The binder covers a mostly helical surface of a TetR family transcriptional regulator, where small and nonpolar side chains lie among arginines, a lysine and acidic residues. It is a 76-residue minibinder with two helices joined by a loop. All structures and outcomes here are computed predictions, untested by experiment.

Target sequence: MLDAAVQCFWAQGFETTSIRDLMEKTGLTAASLYNAWGDKRAIYLTALDRYVENSIGARIRRCEALPPREALHAFFAEILRRSLTDREHKGCLVVNSALEMAPRDPDIRRVIAGVLVRIETFFRSCAEAGQQDGTITRATPAKAQAQHLLGVLMGVRVLARVRPEKALLQGVVGTALASLDAQANGGAEASPDSAALRASASSGGARRA

Starting binder sequence: GKTIEELDKELDELFDKYIDDLIEATQKAKKESGGGPNNKEYSEKAELIFAAYAMLFEAIYDEIEELEEEEEEEEN

Folding the sequences together gives this model.
């Protein structure tokens, strides 16, 4: 029932999804939908929370089992996989909601902002731990690294809807992850080759003979 | 041959196995190092695990790209 509502809003957005669409997808009457949640907006907020916990929340929890550098690389590897296999071009409900709803709805804006803070906090925690264990460069503050990765995530999820090209998305992610390995001074550096390899299944794969 | 849907499912399964192997390697590394963080040694092991999976990821992505190119040509 709630998963069916998620699919409607994910595919169509808030404005274009009607109560009739929700009735057809969930098998519930309008009265049942309104009795459970009150109105379409409340259904949407509940669906958004469901999406967040089953996608972003689950991904963060799984990646937290890994050391900090690998957690960041695994997070973006999954983002790449989802972006390159998104055949319906549905993108990310959080990103889509930010573009559609946040300008017009202060409560939805706050919910979305909270989700983005949660993601940034995960990135920052990884960056801080990686700087402490020597696997992530100290040349850039961990806060800035997290902010940069958040922007990259948003960009990749938007790009995936309109230009889901392997080389493009791998290039964006690979450059972002390589920035965690770069050093500002004359010491031996973490290798950008490792970051590019992790972000890319094939940097030259489209050129098979 | 396989469909794009079947290849997407293979990517899902392969990614899950890759992550599970990384988690297992992490747990072994922590146990062997006496519970202290040794993320540099783990990072070297993680690179070897990724290299083992990278050829499989690459092959599946390439096959998907070829099927997508064939579909675009047929539609045009």
């Amino acid at each position: 029932m709630l998963d069916a509502a998620v699919q409607c809003f994910w595919a169509q957005g808030f404005e274009t999804t009607s109560i009739r669409d929700l009735m057809e997808k969930t098998g519930l009457t309008a009265a049942s939908l309104y009795n459970a949640w009150g109105d379409k907006r409340a259904i949407y907020l509940t669906a958004l929370d469901r999406y967040v916990e089953n996608s972003i929340g689950a991904r963060i929890r799984r990646c937290e089992a890994l050391p900090p550098r690998e957690a960041l690389h695994a997070f973006f590897a999954e983002i790449l996989r989802r972006s390159l296999t998104d055949r319906e071009h549905k993108g990310c409900l959080v990103v889509n909601s930010a573009l559609e709803m946040a300008p017009r709805d202060p409560d939805i804006r706050r919910v979305i902002a909270g989700v983005l803070v949660r993601i940034e906090t995960f990135f920052r925690s990884c960056a801080e731990a990686g700087q402490q264990d020597g696997t992530i460069t100290r040349a850039t503050p961990a806060k800035a690294q997290a902010q940069h990765l958040l922007g990259v995530l948003m960009g990749v999820r938007v790009l995936a809807r309109v230009r889901p090209e392997k080389a493009l998305l791998q290039g964006v992610v690979g450059t972002a992850l390589a920035s965690l390995d770069a050093q500002a001074n004359g010491g031996a550096e973490a290798s950008p080759d490792s970051a590019a390899l992790r972000a890319s299944a094939s940097s030259g794969g489209a050129r098979r003979a | 041959g396989k469909t794009i849907e079947e290849l997407d499912k293979e990517l899902d399964e392969l990614f899950d196995k890759y992550i599970d192997d990384l988690i297992e390697a992490t747990q072994k590394a922590k146990k062997e190092s006496g519970g202290g963080p040794n993320n540099k040694e783990y990072s070297e092991k993680a690179e070897l695990i990724f290299a083992a999976y990278a050829m499989l990821f690459e092959a599946i992505y390439d096959e998907i790209e070829e099927l997508e190119e064939e579909e675009e040509e047929e539609e045009n």

Initially, binder helix 1 runs from target R87 past R81 and R62 to L66 and P67, while helix 2 reaches target E70, L84 and K166. Substitutions always refer to the binder, and the starting sequence serves as the working design until a variant outranks it.

In D8->E + E47->H + E58->Q, the original D8 pairs with target R87 and touches T85, E47 grazes target R69, and E58 has no steady contact. This variant is predicted to be a worse binder than the working design. E8 keeps the aspartate's contacts, H47 makes no lasting ones, and Q58 hydrogen-bonds to target S200. The binder shifts, separating I4 from target R87 and A46 from target E70, which may outweigh the new bond.

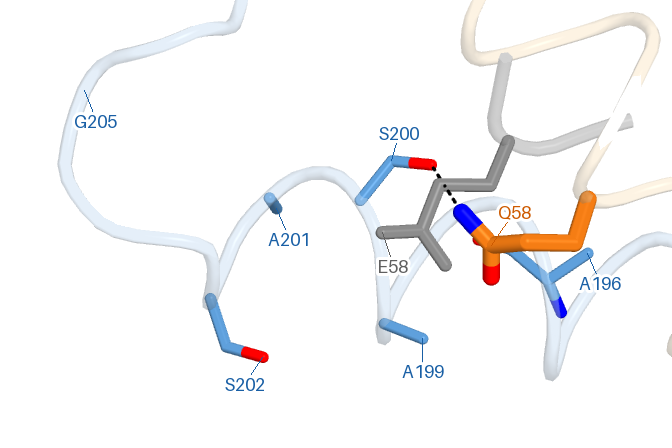
E58->Q near target S200 and A201, with the old side chain gray, the new one orange and target residues blue. Throughout, dashed lines are the polar contacts of just the one model drawn; a bond that most other predictions lack is treated as absent in the text.

T26->M + E58->H + E65->Q replaces a threonine resting on target P67 and two helix 2 glutamates, of which only E65 brushes target K166. Its modelled affinity is far lower than the working design's. No reliable binding mode emerges, so the cause cannot be located.

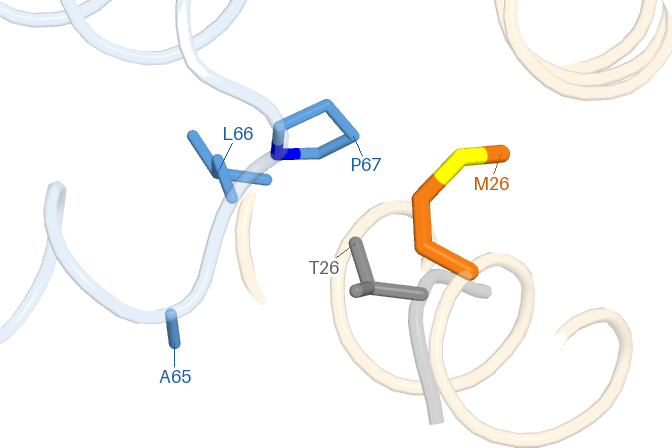
T26->M beside target A65, L66 and P67.

I23->L + F50->L changes an isoleucine lying against target A65 and L66 and a helix 2 phenylalanine without a steady partner. Versus the working design, it is predicted to bind better, and both substitutions are kept. L23 retains the isoleucine's contacts and L50 meets target H73. The binder resettles, bringing F15, Y18 and L22 against target R62, A74 and E70, respectively, although D20 loses its salt bridge and D16 its backbone hydrogen bond to target R62. Broader packing plausibly repays these polar losses.

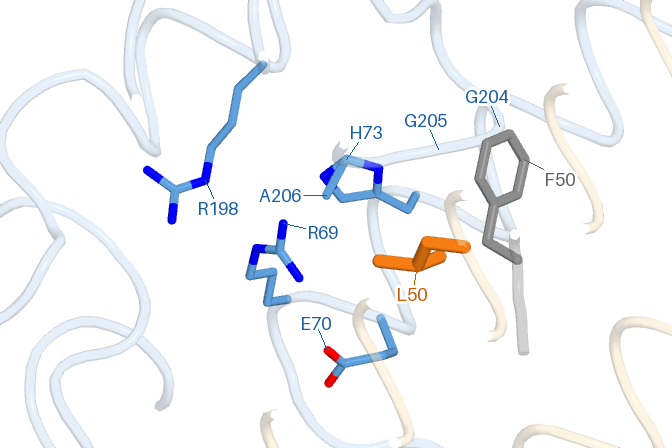
F50->L near target R69, E70 and H73.

A54->N + E58->K alters an alanine without steady contacts and a glutamate that now forms a salt bridge with target K166 and a hydrogen bond with Q170. The prediction is for a far worse binder, with no dependable placement on the target. A lysine facing target K166 could turn attraction into repulsion, though the larger N54 may contribute.

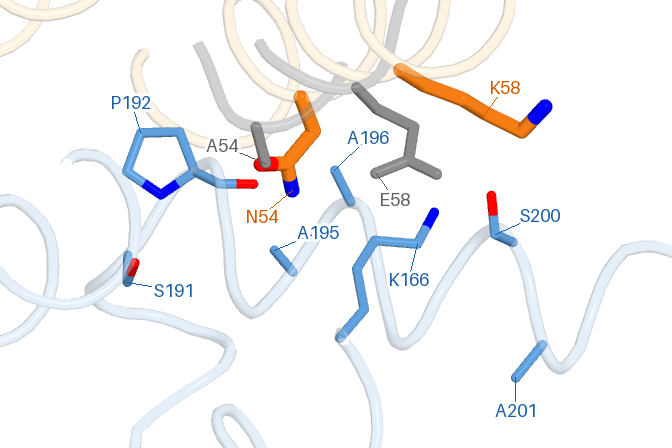
E58->K and A54->N with target K166, S200 and A201.

E58->Q + D62->M neutralizes two helix 2 acids, both paired with target K166. Computed affinity falls below that of the working design. Q58 still hydrogen-bonds to target Q170, but M62 only skims the lysine. Leaving that positive charge without these partners is the likely cost.

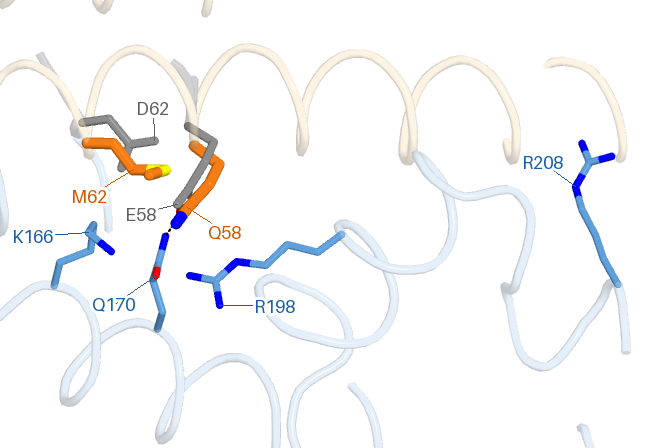
E58->Q and D62->M near target K166 and Q170.

D16->E + I19->Y concerns neighbors on helix 1: the aspartate forms a salt bridge with target R62, and the isoleucine leans on the same arginine. The pair is expected to bind better and enters the working design. E16 preserves the bridge, while Y19 spans target R62 and L66 and hydrogen-bonds to the R62 backbone. The ring probably fills this site more fully, although F15 leaves target R62 and L23 leaves target A65.

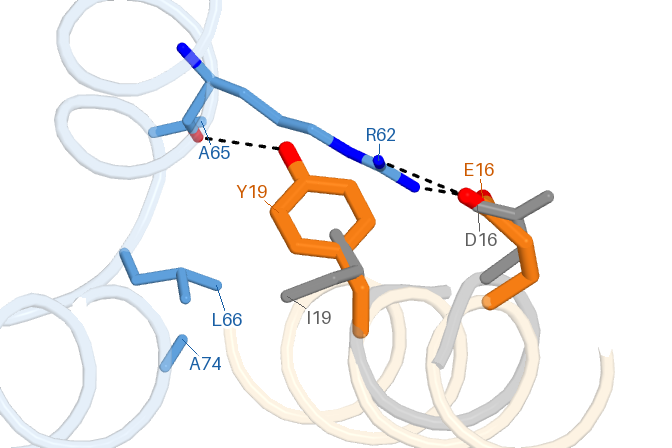
I19->Y and D16->E with target R62, A65, L66 and A74.

P37->Y + E58->S exchanges a loop proline touching target P67 and D133 and the glutamate engaging target K166 and Q170. The variant is predicted to be about as good a binder as the working design, which stays unchanged. Y37 keeps only target P67. In a shifted arrangement, S58 hydrogen-bonds to target K166, D62 packs against it, and E65 trades a salt bridge with it for a backbone hydrogen bond. These contacts may compensate for the missing charge.

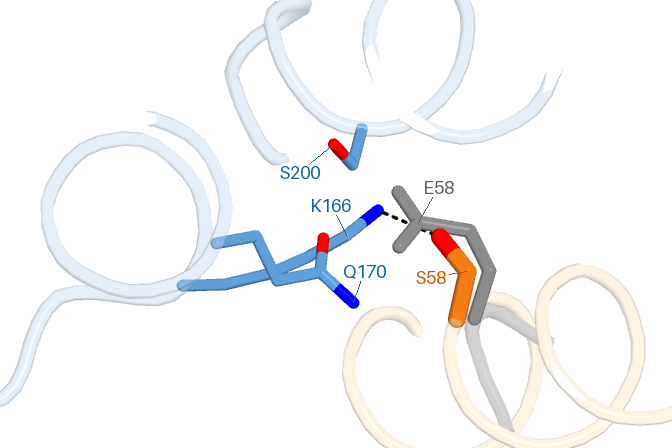
E58->S near target K166 and Q170, with the old binder laid onto the new pose.

Y61->N + I64->V + E68->M edits the end of helix 2. Y61 lies against target L84 and K166 and hydrogen-bonds to the R81 backbone, I64 grazes target R87, and E68 pairs with that arginine. Modelled affinity drops steeply, and the binder finds no convincing position. Losing the tyrosine's broad packing surface is a plausible cause, but is not tested alone.

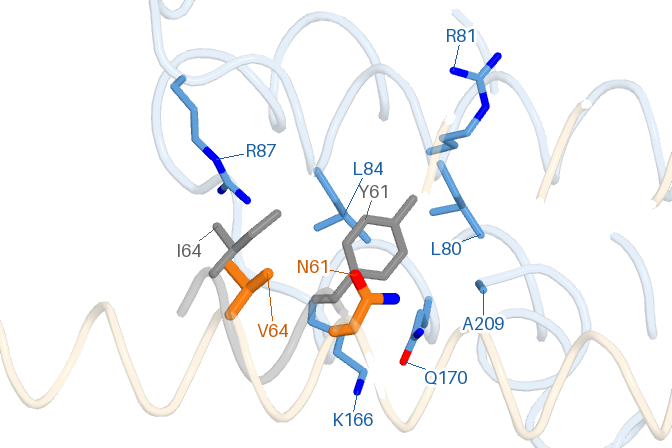
Y61->N and I64->V near target R81, L84, R87 and K166.

E16->A + L50->F removes the acid paired with target R62 and restores phenylalanine where leucine touches target H73. Versus the working design, it is predicted to bind far worse, without a well-defined complex. The starting design accommodates F50, so the lost salt bridge is the stronger suspect, although the ring may fit the resettled binder poorly.

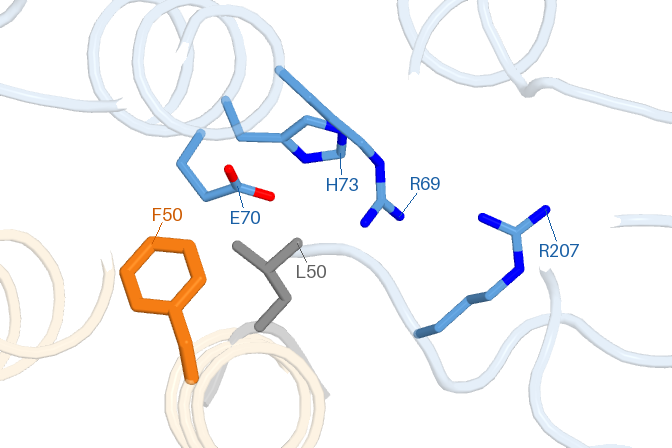
L50->F near target E70 and H73, with the variant laid onto the earlier design's pose.

Y19->W + D62->P replaces the tyrosine on target R62 and L66 and an aspartate paired with target K166. It is computed to be a far worse binder, again lacking a trustworthy placement. Proline removes the charge and probably distorts helix 2, so the result says little about tryptophan at binder position 19.

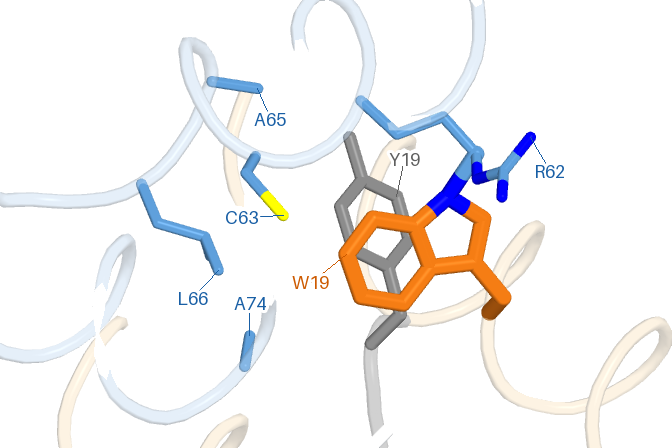
Y19->W among target R62, C63, L66 and A74.

P37->R + Y61->W changes the proline on target P67 and D133 and the tyrosine contacting target R81, L84 and K166. Predicted affinity is far below the working design's. R37 touches only target P67, while W61 keeps target L84 and K166 but lacks the backbone hydrogen bond. The binder moves, and L22's packing and Y42's hydrogen bond to target E70 disappear, as does I4's contact with target R87. Either bulkier side chain could be displacing it.

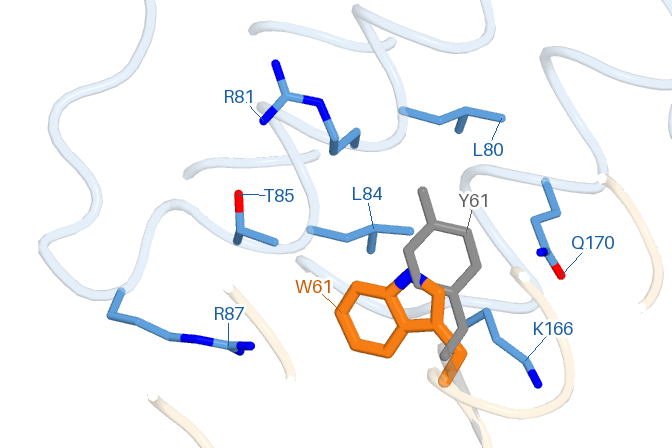
Y61->W beside target R81, L84 and K166.

In E5->D + Y19->F + E68->W, the outgoing E5 has no steady partner, Y19 packs at target R62 and L66 with a backbone hydrogen bond, and E68 pairs with target R87. The variant is predicted to bind better and becomes the working design. D5 stays clear of the target, W68 only brushes target R87, and F19 lies against target R62, C63 and L66. A shift pairs E47 with target R198 and sets F57 on target R81 and L84, while Y61 loses its bond to target R81 and E65 its bridge to target K166. The gain may come from this reseating, and the tyrosine hydroxyl at binder position 19 appears dispensable.

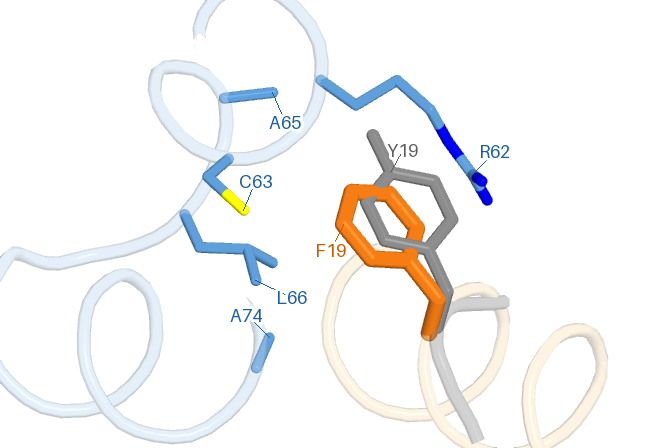
Y19->F among target R62, C63, L66 and A74.

P37->Y + E65->F puts rings in place of the proline on target P67 and D133 and a glutamate now only grazing target K166. The model makes this a far worse binder. F65 reaches target L84 and K166, but Y37 scarcely meets target P67. As the binder moves, D8 leaves target T85 and R87, with D5 taking over the arginine, and Y18 leaves target A74. The added packing seems not to repay this disturbance of helix 1.

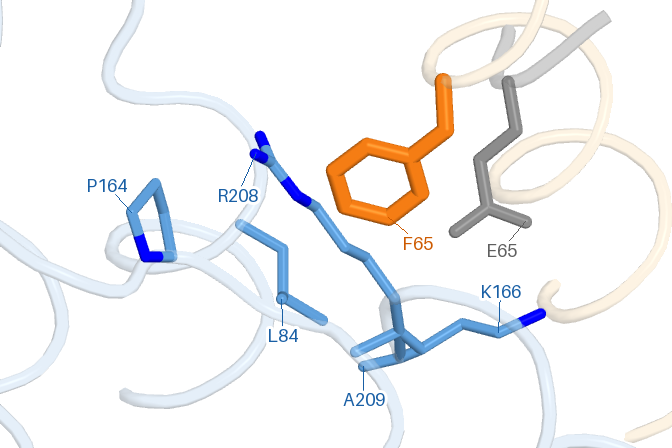
E65->F near target L84, P164 and K166.

P37->Y + K45->R + A46->V changes the same proline, a lysine without steady contacts and an alanine against target E70. Computed affinity is much lower than the working design's. Y37 touches target P67 and P68, R45 finds no partner, and V46 stays on target E70. The binder shifts, parting F15 from target R81, L22 from target E70 and D8 from target R87. Extra bulk at the loop or position 46 may pry helix 1 out of place.

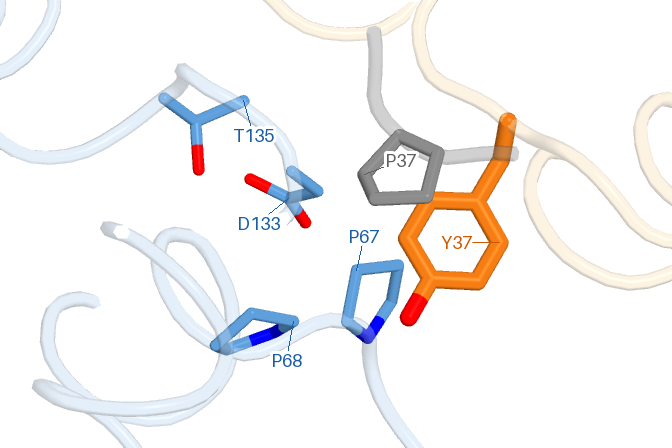
P37->Y near target P67, P68 and D133.

I4->V + F15->L + P37->Y alters an isoleucine skimming target R87, the phenylalanine over target A77, E78 and R81, and the loop proline on target P67 and D133. It is expected to bind far worse. V4 packs against target R87, L15 keeps the ring's partners, and Y37 retains only target P67. D8 switches from target R87 to R81, while L23 loses target L66 and F57 loses target R81. Leucine may fill the site less well, but the loop substitution confounds that reading.

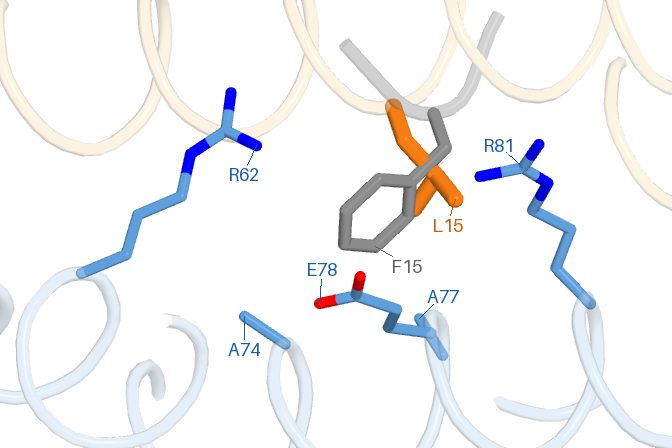
F15->L over target A77, E78 and R81.

E44->A + E65->F + E70->A removes three binder glutamates, of which only E65 lightly touches target K166. The variant is a worse binder by prediction. Neither alanine makes steady contact, and F65 rests on target L84. A shift adds packing at target H73, A74 and A77 but detaches D8 from target T85 and R87 and F57 from target R81. Weaker attraction to this arginine-rich surface could contribute.

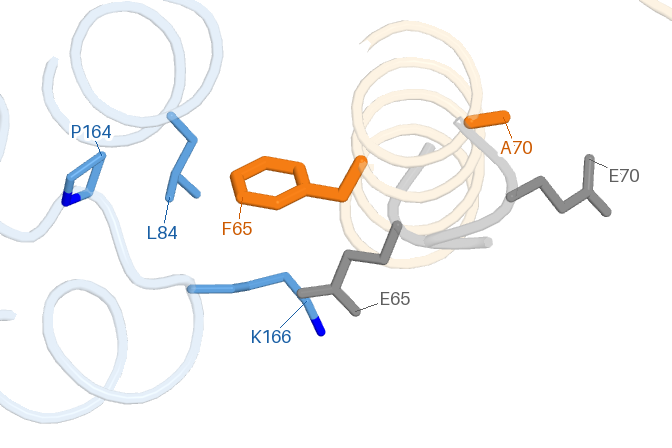
E65->F and E70->A, with target L84, P164 and K166.

F19->E + Y42->K + A51->I replaces the ring on target R62, C63 and L66, a tyrosine that covers target P67 and E70 and hydrogen-bonds to the latter, and an alanine grazing target A201. Modelled affinity falls sharply, with no credible complex. Exchanging both rings for charges likely strips away important nonpolar packing.

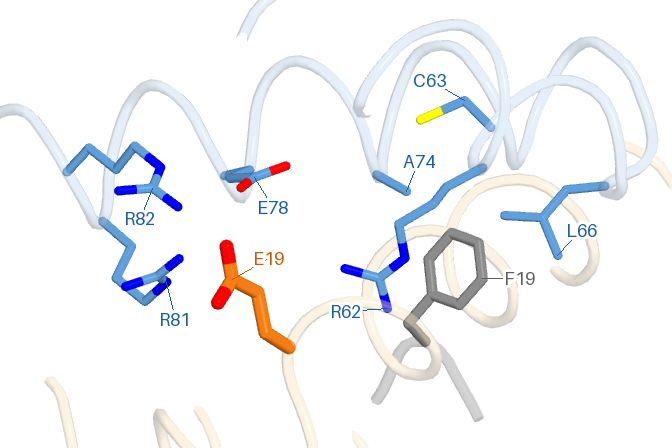
F19->E near target R62, C63 and L66, with the variant laid onto the earlier design's pose.

A52->K + E58->S + E65->F changes an alanine without steady contacts, the glutamate bound to target K166 and Q170, and the one brushing K166. Versus the working design, it is predicted to bind about equally well and is not adopted. K52 has no partner, S58 hydrogen-bonds to target K166, and F65 covers target L84 and K166. The binder shifts, D8 moves from target T85 and R87 to R81, and F57 leaves that arginine. Serine again seems an adequate partner for the lysine. Since D8 also leaves target R87 here, that loss alone cannot explain the earlier setbacks.

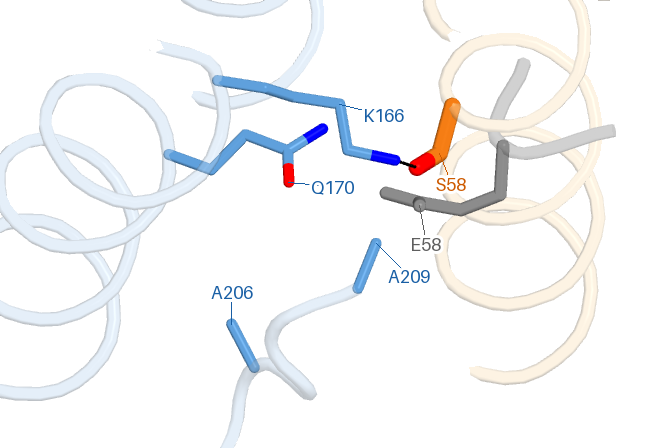
E58->S near target K166 and Q170.

The best design overall is the E5->D + Y19->F + E68->W variant. It differs from the start by E5->D + D16->E + I19->F + I23->L + F50->L + E68->W and is predicted to bind far better, with a confidently modelled interface.

Final binder sequence: GKTIDELDKELDELFEKYFDDLLEATQKAKKESGGGPNNKEYSEKAELILAAYAMLFEAIYDEIEELWEEEEEEEN

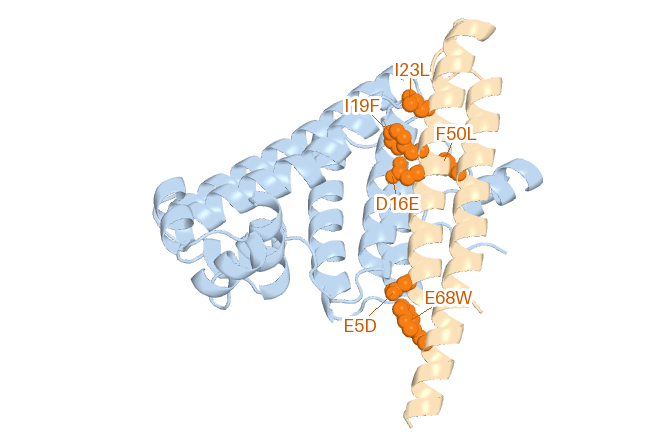
The final complex, with the target pale blue, the binder pale orange and side chains that differ from the start as orange spheres.

The predictions favor a nonpolar strip bordered by acids, although no substitution is tested alone. On binder helix 1, phenylalanine or tyrosine at 19 suits the target's R62 and L66 patch, F15 covers target A77, E78 and R81, and L22 and L23 flank target L66. Binder P37 and Y42 meet target P67, while F57 and Y61 rest on target L84. Binder L50 accompanies a gain but has no steady contact in the final model. Binder acids at 8, 12, 16 and 47 pair with target R87, R81, R62 and R198, respectively, and those at 58 and 62 with target K166. Serine appears tolerable at 58. The models argue against lysine there, neutralizing both 58 and 62, proline within helix 2, and polar replacements for the rings at 19, 42 and 61. Larger residues at 37 and phenylalanine at 65 never accompany a predicted gain.